# Design review: a nanobody against a bacterial YdhG-like domain-containing protein

Target, YdhG-like domain-containing protein: MSKLSEAEQVAAYIAALDHPLKPQVETLRTIIKSAGPLSERIKWNAPSYYYKEDFVTFNLHDKKAIRLIFHHPSIVAVKSDILEGDWKDRRIVYIKNAEEASSKKAELERIIKDWLQIVGG

Starting nanobody, numbered sequentially along the chain: EVQLVESGGRLVRTGGSLRLSCAASGDLSNIYSVGWFRQAPGKEREVVAEIRWDGSYTWHADFVKGRFTISRDNAKNTVYLQMNSLKPEDTAVYYCAAEDFLLLEEGFQHWGQGTQVTVSS

Predicted complex (target, then binder):
Amino acid sequence: MSKLSEAEQVAAYIAALDHPLKPQVETLRTIIKSAGPLSERIKWNAPSYYYKEDFVTFNLHDKKAIRLIFHHPSIVAVKSDILEGDWKDRRIVYIKNAEEASSKKAELERIIKDWLQIVGG
Amino acid sequence: EVQLVESGGRLVRTGGSLRLSCAASGDLSNIYSVGWFRQAPGKEREVVAEIRWDGSYTWHADFVKGRFTISRDNAKNTVYLQMNSLKPEDTAVYYCAAEDFLLLEEGFQHWGQGTQVTVSS
């Protein structure tokens, strides 16, 4: 049997995921993949997205909210009301339900596009 | 279950050099970054330098730029702090600490016991 690709590993992870917000994980995966040329893999035991360097990774430990961890240091140059925290090198977007996944979609896409401009030139 | 053990602290003269080591063991699968911190008597603990566990990014505090360099040996699970041009103000207990990706909001959750660096005139 051939090995699973990085993308197939993410698909398998999500298919087996036991999380109350699993439908929102699927929605956010679609949003992230559609916003630009990010690749996906499993890293830190969660779906993780990169363009040359790691950029955003799901934290699914909390059953009450999905945390999107934007952990590329240049994220601090991206301004957005949904990027929470004041760390020197990371920001977090919280998604608590279907309504937030929908309402934050456009801003998530903008965050990803803005970051890609910063690192891609 | 992550253990961090510092070594290498000793007495050195002003202008001298010293390399600290931080050996990591246990379950390292979620370790995101390692940092060096220091605390002088009567002062607050302060971050000196950080390195992503995969080596992708390093950061140094302004007060040590050009003098201290953080690095990692992948094969030995060991992080180093090379300290050059040491000053009496660098006298402190130096701590190695690690961030767990699951706890990034909470910062560094794994700490070593510290190693004393003393810089004499």

All structures and binding outcomes here were computed rather than measured.

## CDR1 and CDR2 around target His71 and Asp89

The first design changed binder glutamate 50 to arginine. Glu50, in CDR2, formed a salt bridge with target Lys88 but lay near the like-charged Asp89. The substitution was predicted to be neutral and was not kept. Arg50 paired with target Asp89 while approaching Arg90, apparently trading one mix of attraction and repulsion for another.

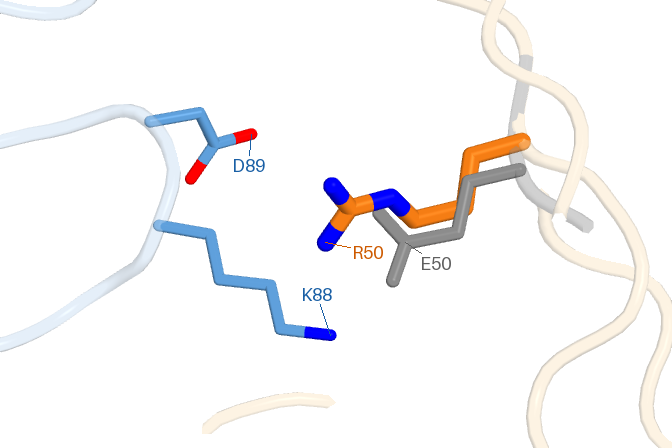
Glutamate 50 to arginine beside Lys88 and Asp89, with the old side chain gray, the new one orange and target residues blue. Each close-up shows one of several predicted models, with close polar atoms joined by dashes; the text counts only contacts that most of the models share.

In CDR1, tyrosine 32 to glutamine replaced a ring that rested against target Trp44 and His71 and hydrogen-bonded to the histidine's side chain and backbone. This design ranked lower than the current lead, still the starting nanobody. It could not be placed reliably on the target, perhaps because glutamine lacks the ring's broad packing surface.

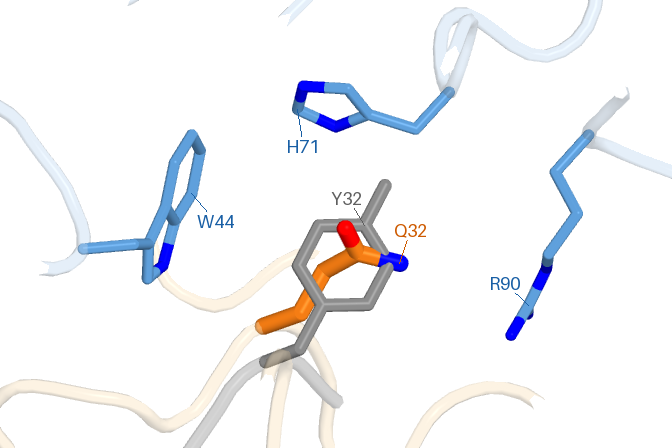
Tyrosine 32 to glutamine, with target Trp44, His71 and Arg90.

Arginine 52 to leucine altered a CDR2 residue that hydrogen-bonded to the target's His71 backbone, touched Pro73 and paired with Asp89. Predicted binding hardly changed, and the current lead stayed. Leu52 made no lasting contact, while binder Glu50 and Trp59 lost target Lys88 and binder Tyr57 lost Pro73. The contacts do not explain why these losses were tolerated.

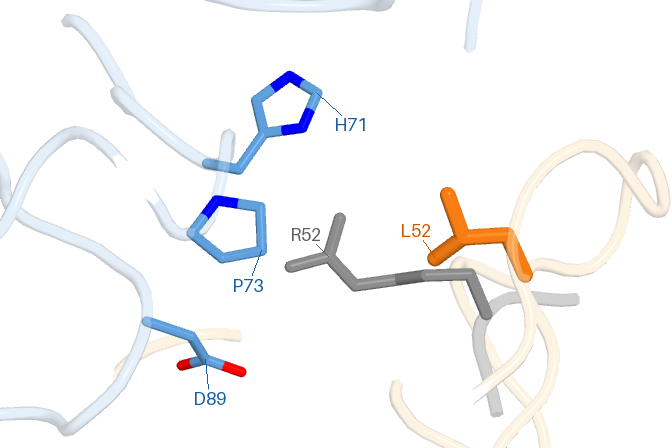
Arginine 52 to leucine, with target His71, Pro73 and Asp89.

## CDR1 and CDR3 along target Asn45, Asn59 and Arg90

The next substitution, leucine 102 to serine, fell where the CDR3 backbone hydrogen-bonded to target Asn59. It was predicted to be deleterious. No dependable binding geometry emerged. Serine can make the same backbone bond, so a larger nonpolar side chain may help hold the loop in shape.

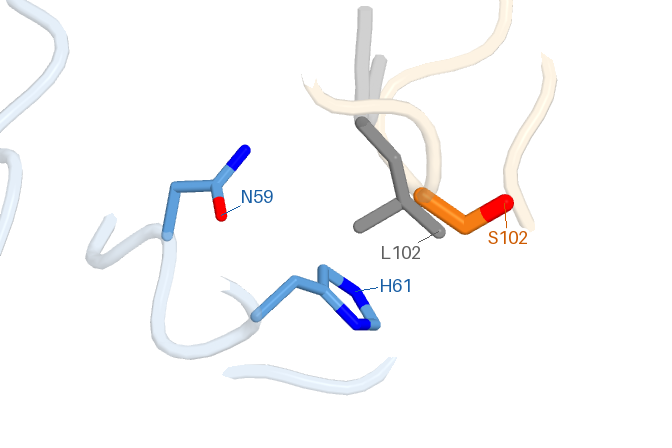
Leucine 102 to serine, with target Asn59 and His61.

Asparagine 30 to leucine replaced a CDR1 residue hydrogen-bonded to target Asn45. The design ranked level with the current lead and was set aside. Leu30 lay against target Trp44 and Asn45, so new packing plausibly offset the lost bond.

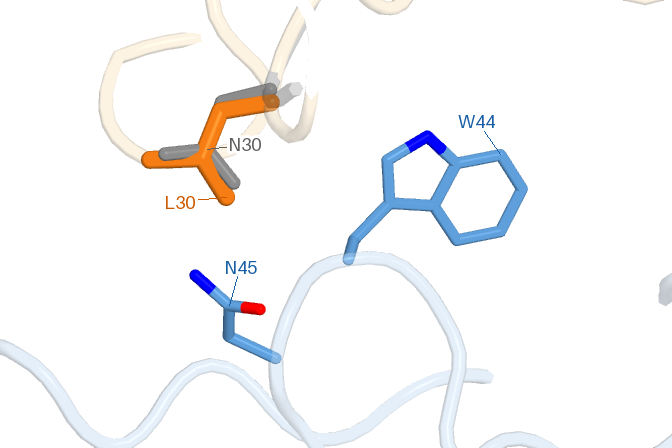
Asparagine 30 to leucine, with target Trp44 and Asn45.

In CDR3, glutamate 99 to aspartate shortened the acid that formed a salt bridge with target Arg90. The variant was predicted to bind worse. Its placement was uncertain, but with the charge unchanged, glutamate's extra reach probably mattered.

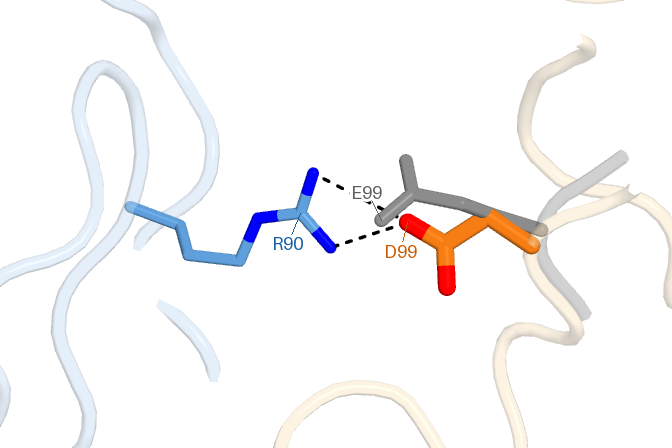
Glutamate 99 to aspartate, with target Arg90.

Leucine 103 to phenylalanine changed a CDR3 residue that had no consistent target partner. This substitution was predicted to be beneficial, and the design became the current lead. Phe103 settled against target His61, suggesting that the larger, flat ring reached a surface leucine had left unused.

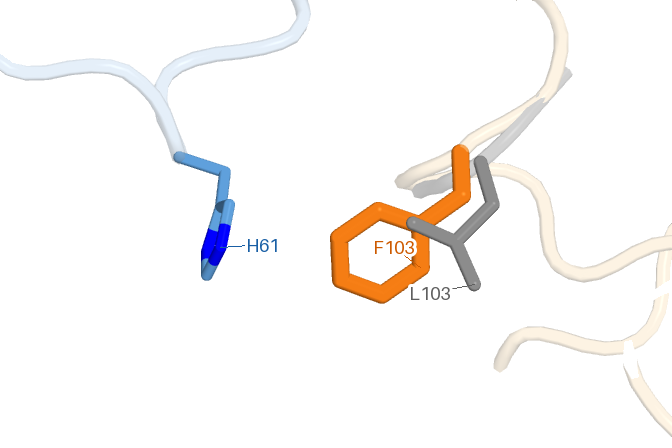
Leucine 103 to phenylalanine, with target His61.

## The CDR2 side of the interface

With Phe103 in place, serine 56 to arginine put a long, positive side chain at a CDR2 position that lacked any steady contact. The design ranked higher and took over as the current lead. Arg56 lay against target Glu53, and neighboring binder Tyr57 gained packing with Glu53 and hydrogen bonds to Glu53 and His72. Binder Glu50 no longer sat near target Asp89, although binder Asp54 lost its salt bridge to target Lys43. The gain probably reflected a better fit of the whole loop.

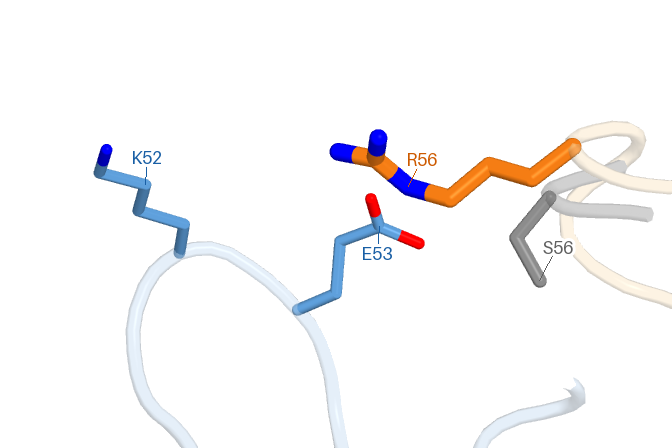
Serine 56 to arginine, with target Lys52 and Glu53.

Tyrosine 57 to phenylalanine removed the hydroxyl from that neighbor, which now hydrogen-bonded to target Glu53 and His72 and touched Glu53 and Pro73. The prediction was for worse binding. Phe57 contacted His72 and Pro73 without hydrogen bonds, and a new salt bridge from binder Arg56 to Glu53 apparently could not compensate.

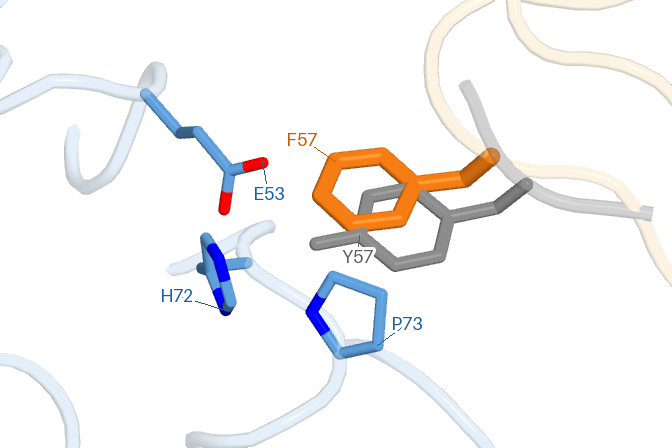
Tyrosine 57 to phenylalanine, with target Glu53, His72 and Pro73.

Arginine 56 to tyrosine exchanged the binder side chain lying on target Glu53 for an aromatic one. It ranked lower than the current lead. Tyr56 found no stable partner, suggesting that a flexible, positive residue suited this acidic spot better than bulk alone.

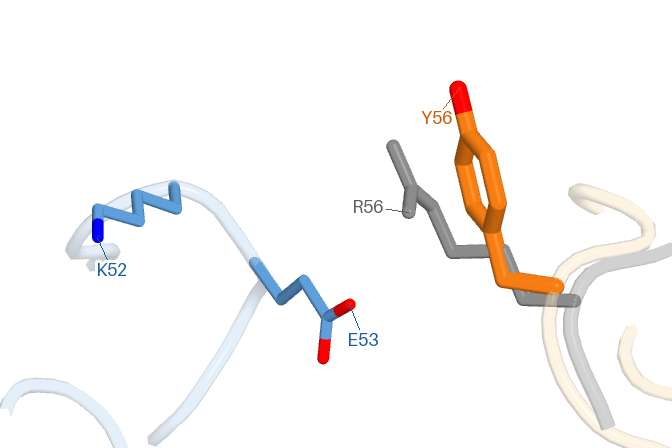
Arginine 56 to tyrosine, with target Lys52 and Glu53.

Next came arginine 52 to tyrosine. In the current lead, binder Arg52 hydrogen-bonded to the backbones of target His71 and Asp89, paired with the Asp89 side chain, touched Pro73 and sat near Arg90. The substitution was predicted to be strongly deleterious. Tyr52 still met Pro73 and hydrogen-bonded to Asp89, but the salt bridge and backbone bonds were gone. Since leucine had been tolerated in the starting design, the rigid ring may have fitted poorly, or Arg52 may have mattered more in this lead.

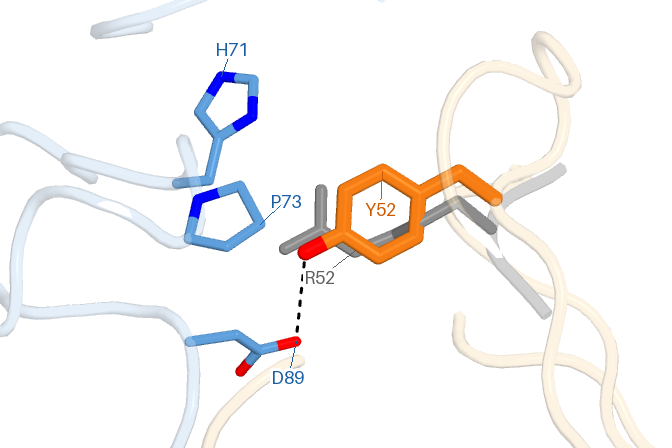
Arginine 52 to tyrosine, with target His71, Pro73 and Asp89.

## CDR3 between target Asn59 and Arg90

Leucine 102 to isoleucine moved the side-chain branch on the binder residue whose backbone bonded to target Asn59. The predicted effect was neutral, so leucine stayed. Ile102 kept that bond and also touched target His61, consistent with a position that accepts similarly sized nonpolar residues.

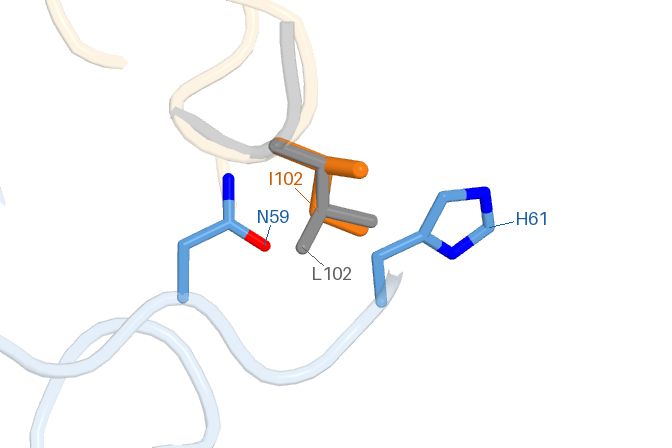
Leucine 102 to isoleucine, with target Asn59 and His61.

Leucine 104 to aspartate introduced a charge where CDR3 leaned on target Arg90 and hydrogen-bonded to it through the binder backbone. This design ranked far lower. Rather than pairing with Arg90, Asp104 hydrogen-bonded to target His61. Binder Phe103 lost His61, and binder Glu105 lost its packing and salt bridge with target Arg67, though binder Arg56 gained a salt bridge to Glu53. The acid seems to have drawn CDR3 out of position.

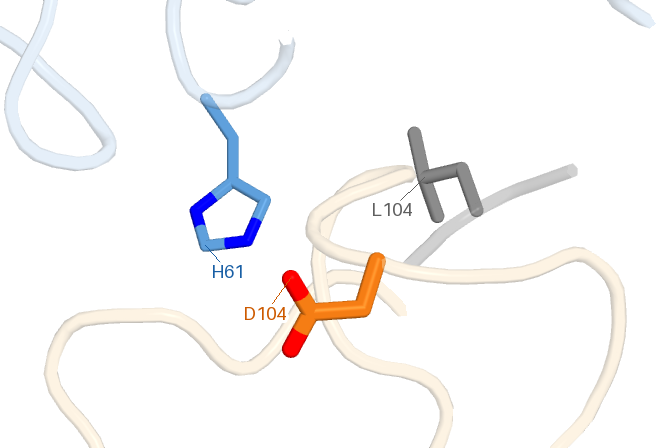
Leucine 104 to aspartate, with target His61 and the old binder laid onto the new pose.

## The loops facing target Trp44, Glu53 and His61

Tyrosine 32 to asparagine put a small amide in place of the CDR1 ring that contacted target Trp44 and hydrogen-bonded to His71. It was predicted to bind much worse. As with glutamine, no trustworthy arrangement was found, and lost ring packing was again the likely cause.

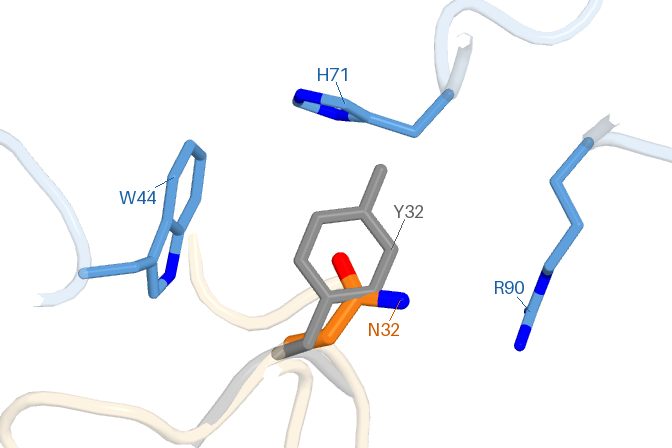
Tyrosine 32 to asparagine, laid onto the earlier design's pose, with target Trp44, His71 and Arg90.

Arginine 56 to aspartate reversed the charge of the CDR2 residue touching target Glu53. The substitution was predicted to be deleterious. Asp56 held no steady contact, binder Tyr57 let go of Glu53, and binder Arg52 lost its bond to the target's Asp89 backbone. Repulsion from Glu53 plausibly outweighed the restored salt bridge between binder Asp54 and target Lys43.

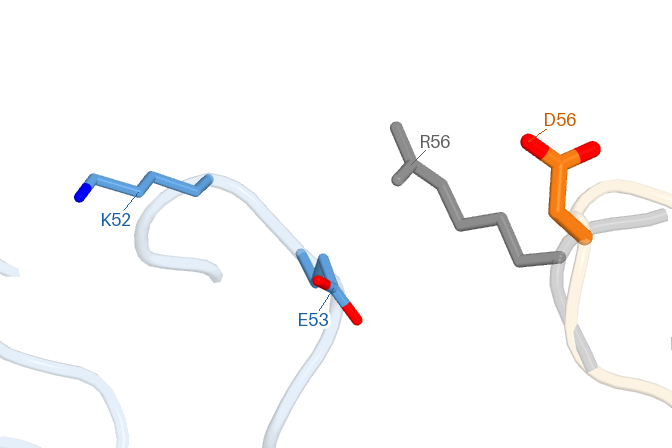
Arginine 56 to aspartate, with target Lys52 and Glu53.

Isoleucine 31 to asparagine altered a CDR1 residue that only grazed target Trp44. The design ranked far below the current lead, and its position on the target was unresolved. So slight a contact does not explain the drop; isoleucine may instead support the loop's own fold.

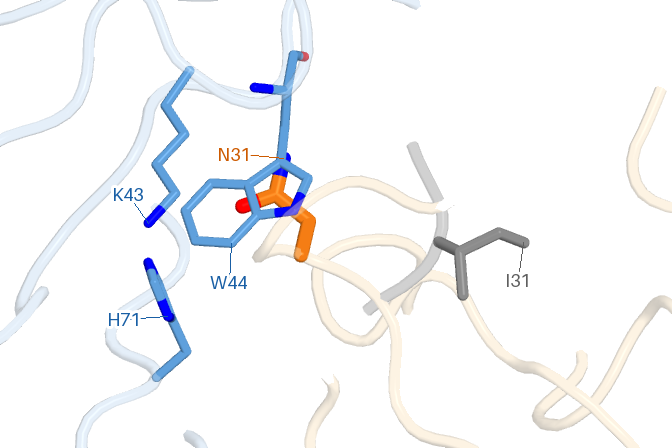
Isoleucine 31 to asparagine, laid onto the earlier design's pose, with target Lys43, Trp44 and His71.

Phenylalanine 103 to valine swapped the CDR3 ring on target His61 for a short, branched side chain. Much worse binding was predicted. The nanobody sat differently, with Val103 merely brushing target Trp44, Asn45 and Asn59. Valine probably could not reach His61, and its branching near the backbone may have altered the loop.

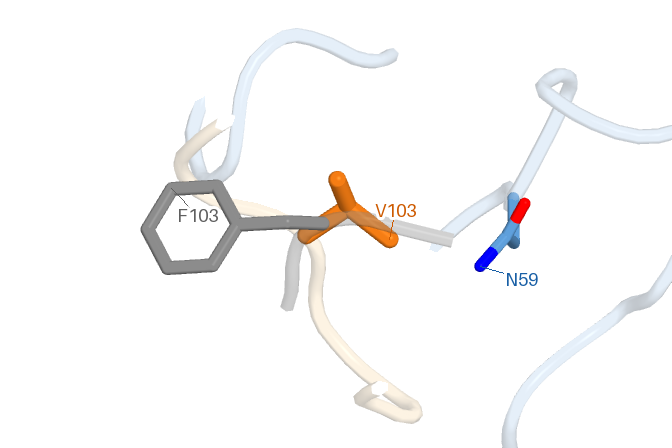
Phenylalanine 103 to valine, with target Asn59 and the old binder laid onto the new pose.

Tyrosine 32 to phenylalanine took the hydroxyl off the CDR1 residue that rested on target Trp44 and His71 and hydrogen-bonded to the latter. This design ranked higher and became the current lead. Phe32 kept the packing without the hydrogen bonds. The ring thus appeared to be what mattered, and the hydroxyl's bonds may not have repaid the cost of removing it from water.

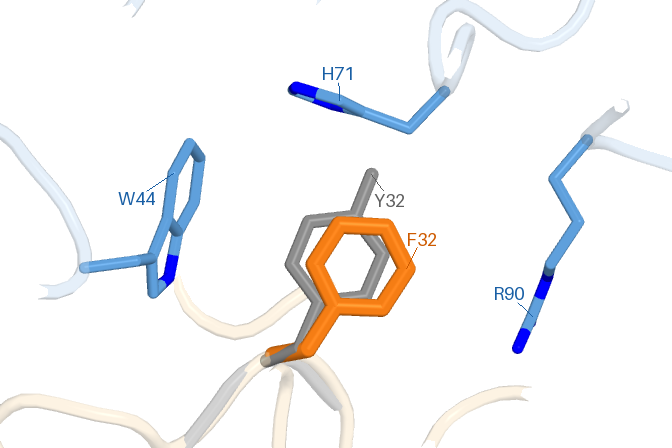
Tyrosine 32 to phenylalanine, with target Trp44, His71 and Arg90.

## The whole interface

The best design combined leucine 103 to phenylalanine, serine 56 to arginine and tyrosine 32 to phenylalanine. It ranked far higher than the start, with a confidently predicted interface.

Final nanobody: EVQLVESGGRLVRTGGSLRLSCAASGDLSNIFSVGWFRQAPGKEREVVAEIRWDGRYTWHADFVKGRFTISRDNAKNTVYLQMNSLKPEDTAVYYCAAEDFLFLEEGFQHWGQGTQVTVSS

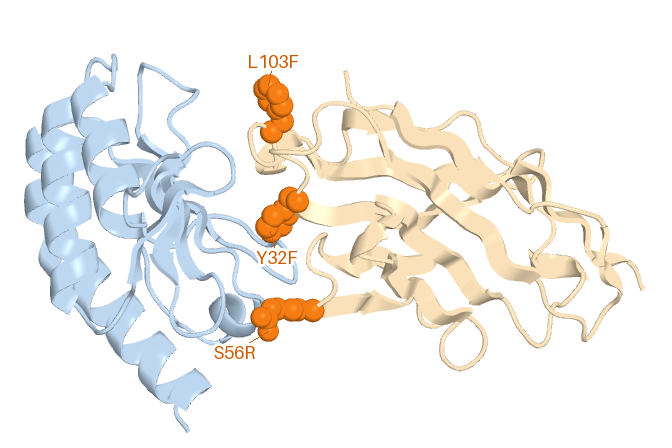
The final complex, with the target pale blue, the binder pale orange and side chains that differ from the start as orange spheres.

The predictions favored aromatic rings against the target's tryptophan and histidines: binder Phe32 on Trp44 and His71, and binder Phe103 on His61. In CDR2 they favored Arg56 beside target Glu53, with Tyr57 keeping its hydroxyl for Glu53 and His72. Target Arg90 was better served by the binder's long Glu99 and nonpolar Leu104 than by aspartate at either position.

Other contacts were modelled but never tested by substitution. Binder Phe101 lay against target Trp44, Thr57, Ile69 and His71, binder Trp59 against Pro73, Lys88 and Asp89, and binder Glu105 engaged Arg67, Trp87, Ile92 and Tyr94.

On the binder, the predictions tolerated Leu30, Arg50 and Ile102 without gain, as well as Leu52 in the starting design. They argued against polar replacements for the nonpolar residues at 31, 102 and 104, amides at 32, tyrosine at 52, tyrosine or an acid at 56, and a short, branched side chain at 103.